Scientist: The target is a methyltransferase domain-containing protein from Actinomycetota, possibly just one domain of it. The site is a strand and the helices beside it.

Target sequence: MDAVNGQVRSTYDAVAADYARHFPGTGPEAALDLATIDHLLALLGPAPHVLDAGCGTGRMGRYLADRGARVTGVDLSSGMVAMARRDHPDIGWVVGTITDLPYDDGAFDAAMYWYSTIHSPDDDLPRIAAEARRVVRPEGLVLVAFQVGEAARDVGEGYRALGHDVRLTRFHRSLHRWSAVLEAAGLSEVARLQRAPMGEKDPQGFLLARRRD

Starting binder: GKTTEFKLSSKDVEMTVVKDDDIESIEITLREKPKKNFYKQVDKLIDEVMKNVKGPLAILVIGLTIVIIFAKLEDLEKVLSLVKEFAEEIEKSD

In silico complex, binder last:
Amino acid sequence: MDAVNGQVRSTYDAVAADYARHFPGTGPEAALDLATIDHLLALLGPAPHVLDAGCGTGRMGRYLADRGARVTGVDLSSGMVAMARRDHPDIGWVVGTITDLPYDDGAFDAAMYWYSTIHSPDDDLPRIAAEARRVVRPEGLVLVAFQVGEAARDVGEGYRALGHDVRLTRFHRSLHRWSAVLEAAGLSEVARLQRAPMGEKDPQGFLLARRRD
Amino acid sequence: GKTTEFKLSSKDVEMTVVKDDDIESIEITLREKPKKNFYKQVDKLIDEVMKNVKGPLAILVIGLTIVIIFAKLEDLEKVLSLVKEFAEEIEKSD
């Protein structure tokens, strides 16, 4: 597990500047994808404190902040965090892992995992879900976005085409399996979206869950 | 564009079929939370719709409401058939 996290960290450290340049905003997202975030914010009310867990270069944290959220971001990659701090200096960004979040119990109204669990093997998912539940307050919300499927895929090719000598595994999951992981951790599903590809290779999935107790 | 809406009701399920110029949608709302099988049947419905409808497609579930959004009128009959099967399974006691 630490070897997989080390590979993920090293890969994103290597590509961070290119990533920030290629994906500066929400252009990759479909309108329905963004609507899941808008729904999250609507359920939370004004000025919610939201964790952008696996924040990358901060583009989605920017989206949240522009819509009135107080945002805290965490990413495993110091390179990604450096870009987030450069491009979004009004938001707090730290280096950390989603399997051991450096925050107190109940610190947030919500946590958002926007394509940030997709490099974590199945063995890590219960720990990730447990940390998500721990850091959101009772009745707080967790949003998870991911590619839908049943297989692992080498997605390093795109970065190799940009000149980075990296390998990166993406794990695809069904909504059913992820929802079961969340439920086992005490996060009950309140909404889901699955959509066909709209320029992507794979269907896209979104789960919104609430901490009960 | 013009929006056309049909409503159909049963004991446990309300269905609304919405047609707009650019999209088709079917909204299914359960009147009460089922005692069991809801998410199992939702998973099955999603799998069958994804398998049988090509092109633009989204399936949203909020609470007891399911919305299936698709672009092709030719798929309406298939989606309605799958929704009917879902409704029948929800109304069974098992």

How do they meet?

Colleague: The binder's strand 4 and flanking loops pair with the target's backbone from V190 to A196, while binder helix 1 lies against target H176, E189, R192 and Q194. All structures and binding changes here are a model's predictions, not observations.

Scientist: Each round mutates the incumbent, the best binder so far. What do I46L and L60Q do?

Colleague: The pair ranks lower. Helix residue I46 packs against target Q194 and strand residue L60 against target L193, whereas their replacements only graze the target. Looser packing probably explains it.

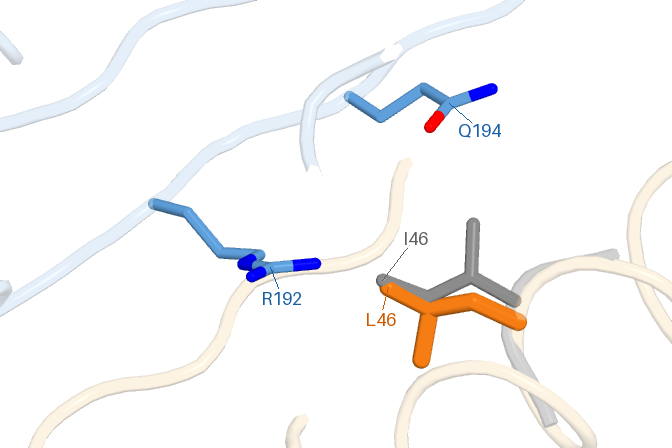
I46L near target R192 and Q194, with the old side chain gray, the new one orange and target residues blue. Each close-up shows one of several predicted models, with close polar atoms joined by dashes; only those that persist from model to model count as bonds in the text.

Scientist: And I59F with V61Y, in strand 4?

Colleague: Predicted affinity decreases. Both keep their backbone hydrogen bonds, and binder I62 gains contact with target H39, but binder I46 and M50 lose target Q194, and M50 also loses A196. The bulky rings may displace the helix.

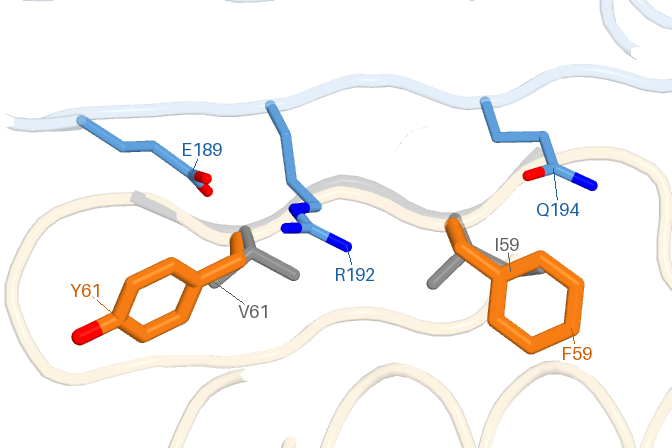
V61Y and I59F with target E189, R192 and Q194.

Scientist: What about D43S and L57P?

Colleague: That is a predicted loss. On the helix, D43 hydrogen-bonds to target H176 and forms a salt bridge with R192; short, uncharged serine retains only a hydrogen bond to R192. Proline keeps the loop's backbone bond to target A196, so the lost charge pairing is the more visible suspect.

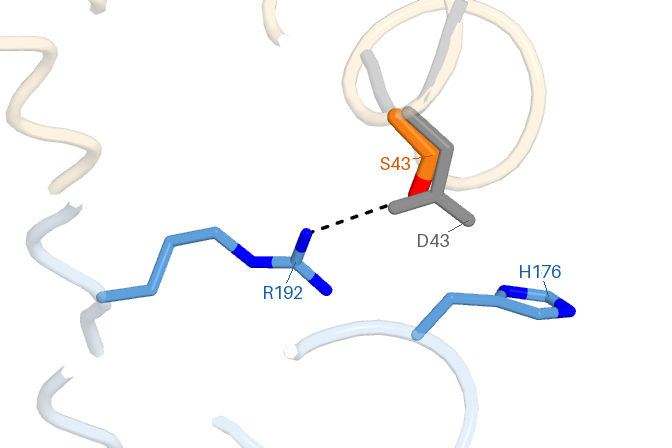
D43S with target H176 and R192.

Scientist: Next, Y39L with G63D?

Colleague: This ranks higher and becomes the incumbent. Helix residue Y39 gives up its hydrogen bond to the backbone of target E189, and leucine only brushes that area. Loop residue 63 keeps its backbone bond to target V190. These contacts don't explain the gain.

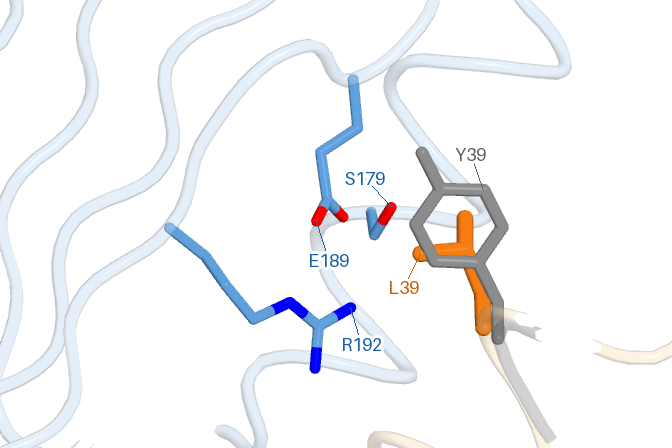
Y39L with target S179, E189 and R192.

Scientist: How do A58T and I59F fare?

Colleague: They are predicted to weaken binding. T58 adds a hydrogen bond to the backbone of target A196, and F59 packs against Q194, but binder V42, I46 and M50 lose contacts with R192 or Q194. Both rounds containing F59 loosen the helix's packing, which suggests crowding.

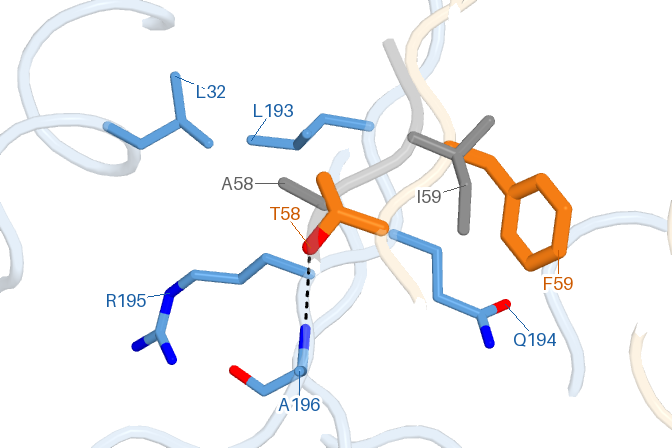
A58T and I59F with target L32 and L193 through A196.

Scientist: What happens with L57V and D63A?

Colleague: A large predicted loss. These loop residues make backbone bonds to target A196 and V190, at opposite ends of the paired strand. The variant cannot be placed reliably, so the cause stays open.

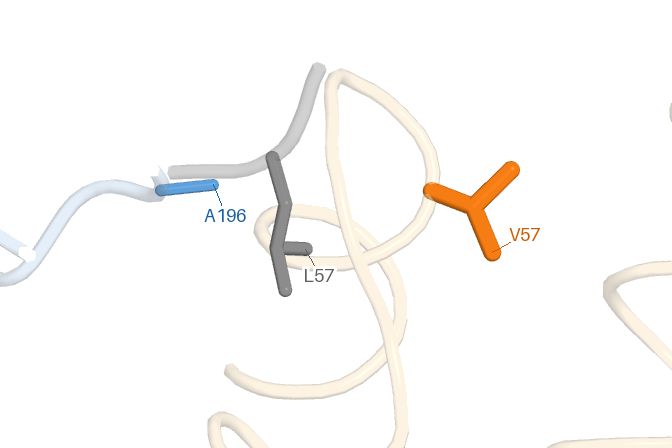
L57V near target A196, with the variant laid onto the earlier design's pose.

Scientist: And V42Q with L57Q?

Colleague: Predicted affinity decreases sharply. Helix residue V42 packs against target R192, which glutamine hardly reaches. Q57 keeps the backbone bond and adds packing on target A196, while binder M50 trades target P203 for R195. Losing hydrophobic side chains may hurt, perhaps within the binder's own fold.

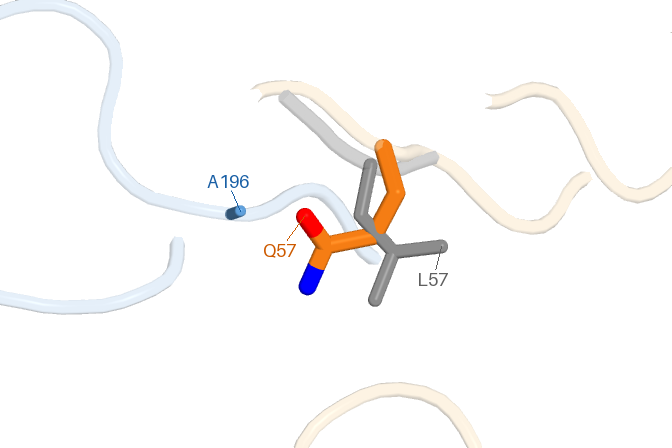
L57Q beside target A196.

Scientist: What of L57K and I62M?

Colleague: They rank lower. K57 adds packing on target A196, and strand residue M62 rests against target H39 and A191, where isoleucine makes little contact. The added contacts leave the loss unexplained.

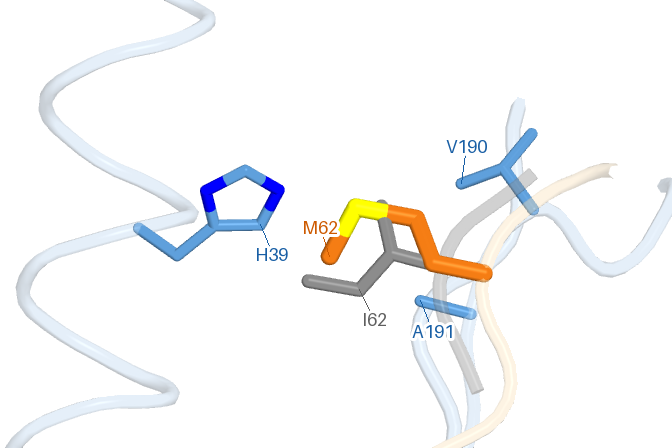
I62M with target H39, V190 and A191.

Scientist: Suppose the mutations are D43E and L60Y?

Colleague: The combination is predicted to be deleterious. E43 preserves the bonds to target H176 and R192, and Y60 adds a hydrogen bond to target H39. However, binder V42 loses R192, so the larger side chains may disturb the fit around that arginine.

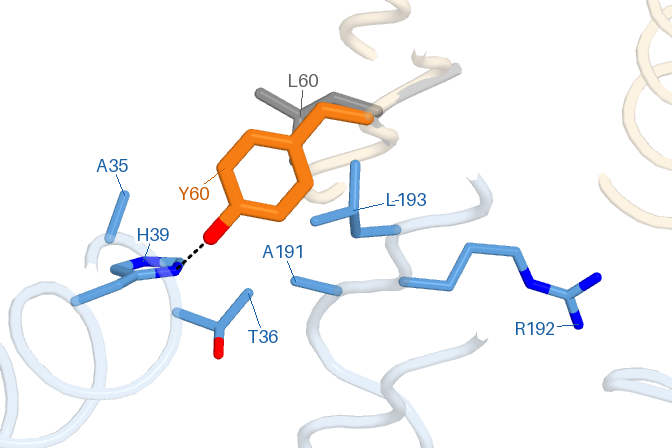
L60Y with target A35, T36, H39, A191, R192 and L193.

Scientist: How about D43I and A58S?

Colleague: They rank far lower, and no dependable binding arrangement emerges. Isoleucine cannot reproduce aspartate's polar bonds to target H176 and R192, a plausible cause, though serine also replaces an alanine that packs against target R195.

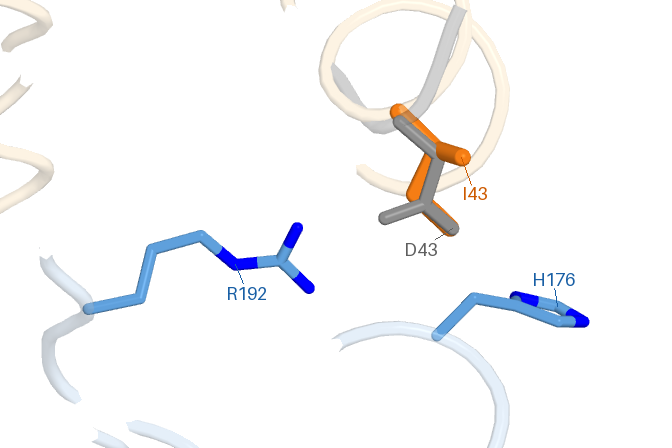
D43I near target H176 and R192, with the variant laid onto the earlier design's pose.

Scientist: What comes of M50F with K72P?

Colleague: Predicted affinity increases, and both are carried forward. On the helix, M50 contacts target Q194, A196 and P203; phenylalanine covers Q194, R195 and A196. A flat, rigid ring may suit that stretch. Position 72, in strand 5, has no lasting target contact either way, but could contribute through the fold.

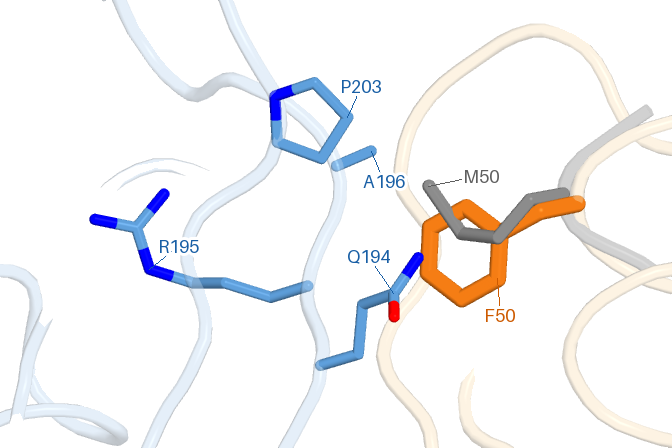
M50F with target Q194, R195, A196 and P203.

Scientist: And G55W with V61D?

Colleague: They are predicted to be strongly deleterious, leaving the binder's placement uncertain. Before mutation, loop residue G55 only skims target A196, while V61 pairs with and packs against R192. Aspartate is a poor strand former and tryptophan restricts a flexible loop; either might be responsible.

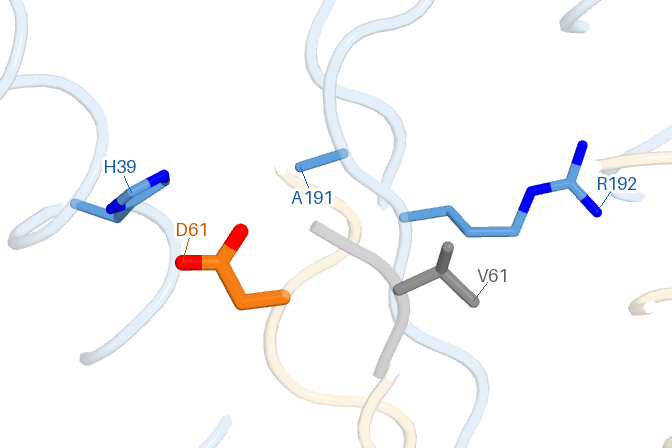
V61D near target H39, A191 and R192, with the variant laid onto the earlier design's pose.

Scientist: What do I46A and L57A do?

Colleague: Predicted affinity falls steeply. A46 packs against target Q194, which I46 only grazes in the incumbent, and A57 keeps its backbone bond. The helix gains contacts with target H176 and R192, but binder V42 loses R192, L60 loses L193, and D63 loses its bond to V190. Shrinking both side chains seems to shift the binder.

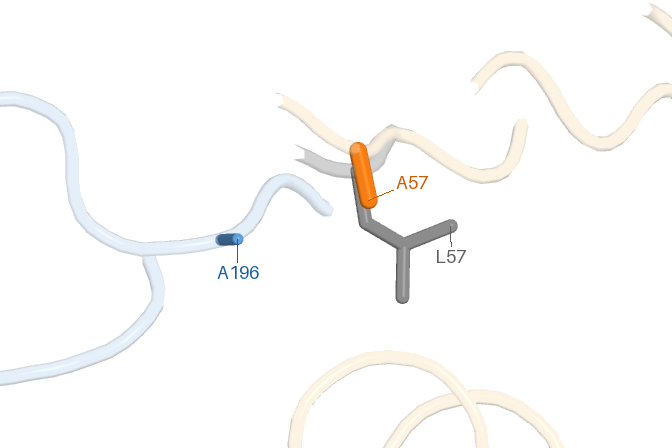
L57A beside target A196.

Scientist: Then G55S and L60D?

Colleague: A predicted loss. S55 loses glycine's faint contact with target A196. D60 still touches target L193 and hydrogen-bonds to target Y12, while binder F50 gains P203. Placing a charge against a leucine may cost more than those contacts return.

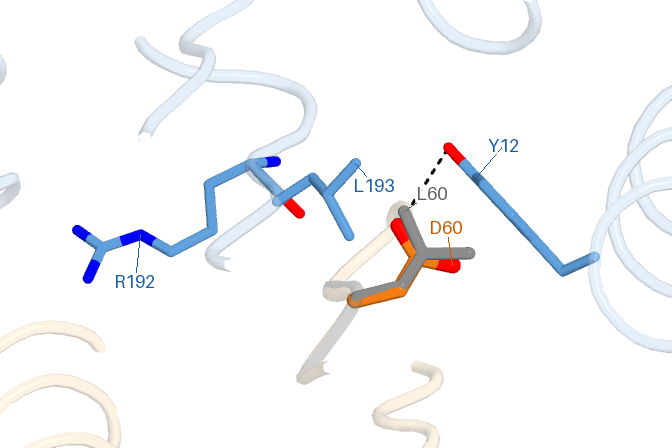
L60D with target Y12, R192 and L193, with the old binder laid onto the new pose.

Scientist: How does V61T do with I68V?

Colleague: The pair is predicted to strengthen binding and becomes the incumbent. Threonine keeps valine's branched, strand-friendly shape and its contacts with target R192, adding a hydrogen bond to that residue's backbone. This plausibly helps, although I68V, in strand 5 without steady target contact, is never tested separately.

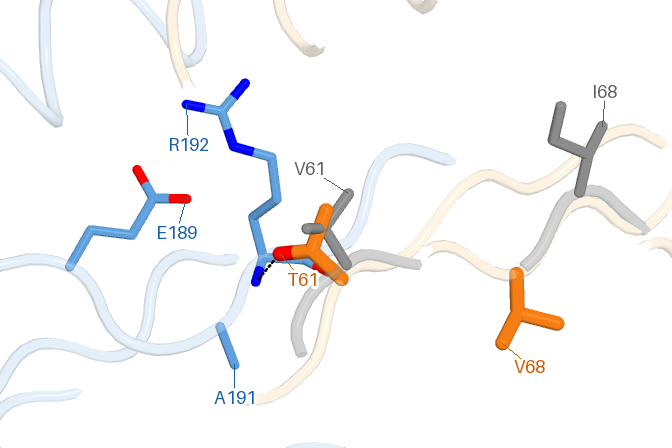
V61T and I68V with target E189, A191 and R192.

Scientist: And F50Y with L64M?

Colleague: That ranks lower. Tyrosine keeps the ring's packing and adds hydrogen bonding to the target backbone from Q194 to A196. Yet loop residue 64 largely loses target V190, and binder I46 loses Q194. The lost packing may outweigh the polar gains.

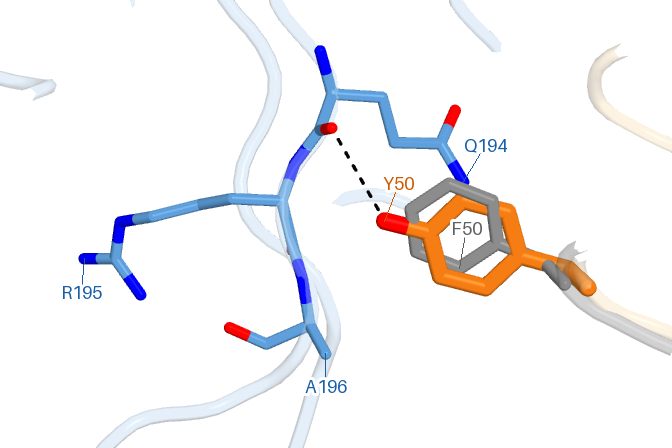
F50Y with target Q194, R195 and A196.

Scientist: What about D43Q and F70N?

Colleague: They are predicted to weaken binding greatly. Q43 still hydrogen-bonds to target R192 and reaches the backbone of H176, but forms no salt bridge. In strand 5, N70 loses phenylalanine's packing against target L32. Both losses could matter.

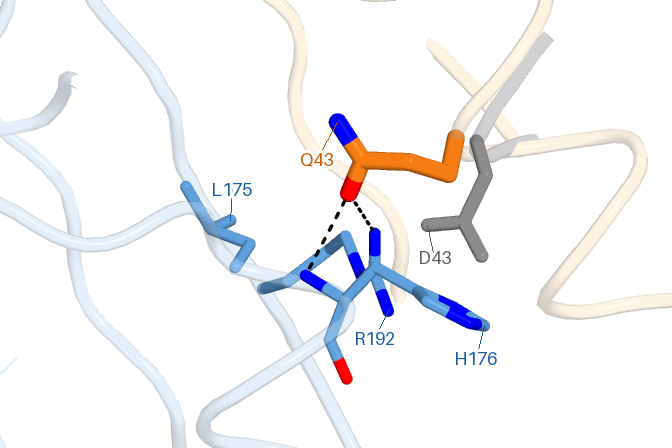
D43Q with target L175, H176 and R192.

Scientist: And A58L with I62V?

Colleague: This ranks much lower, without a trustworthy model of the complex. In the incumbent, A58 packs against target R195, while I62 only brushes target H39 and V190. Position 58 may be particular about side-chain shape, but neither mutation is isolated.

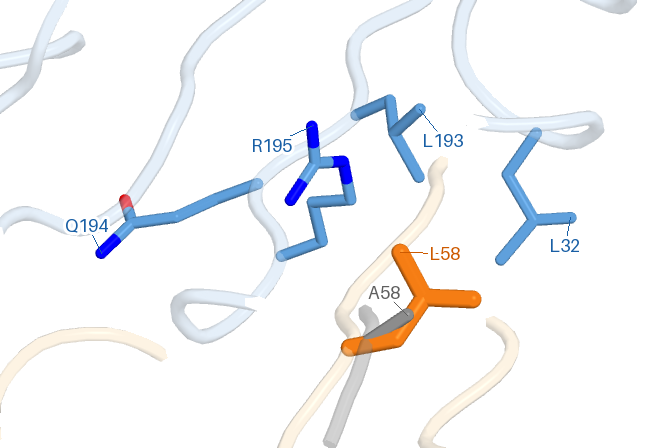
A58L near target L32, L193, Q194 and R195, with the variant laid onto the earlier design's pose.

Scientist: Which design is best overall?

Colleague: The one carrying Y39L, G63D, M50F, K72P, V61T and I68V. It ranks far higher than the start, and its interface is predicted with confidence.

Final binder: GKTTEFKLSSKDVEMTVVKDDDIESIEITLREKPKKNFLKQVDKLIDEVFKNVKGPLAILTIDLTIVVIFAPLEDLEKVLSLVKEFAEEIEKSD

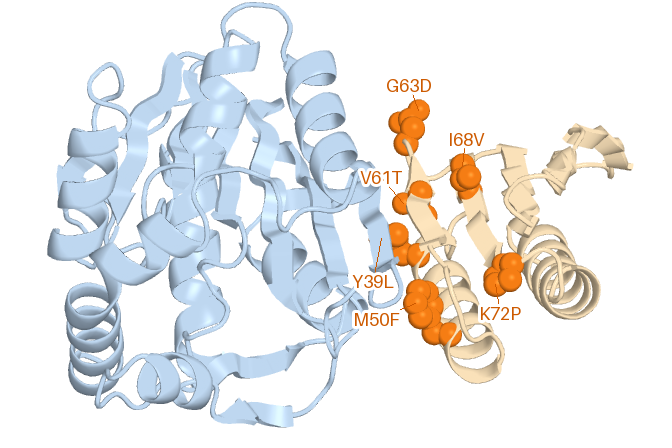
The final complex, with the target pale blue, the binder pale orange and side chains that differ from the start as orange spheres.

Scientist: So what does this target want from a binder?

Colleague: The predictions favor backbone pairing of binder L57, I59, T61 and D63 with target A196, Q194, R192 and V190, respectively. Along that stretch, they favor leucine at 57, small alanine at 58 against target R195, and compact, branched residues at 59 and 61, where threonine adds a hydrogen bond. Hydrophobic L60, L64 and F70 cover target L193, V190 and L32.

On the helix, they favor aspartate at 43 for target H176 and R192, nonpolar L39, V42 and I46 against E189, R192 and Q194, and phenylalanine at 50 over Q194 to A196.

They disfavor rings at 59 through 61, polar replacements for L60, and replacing D43 or L57. Because the mutations come in pairs, these preferences are inferences, but extra hydrogen bonds repeatedly fail to raise predicted affinity when existing packing is lost.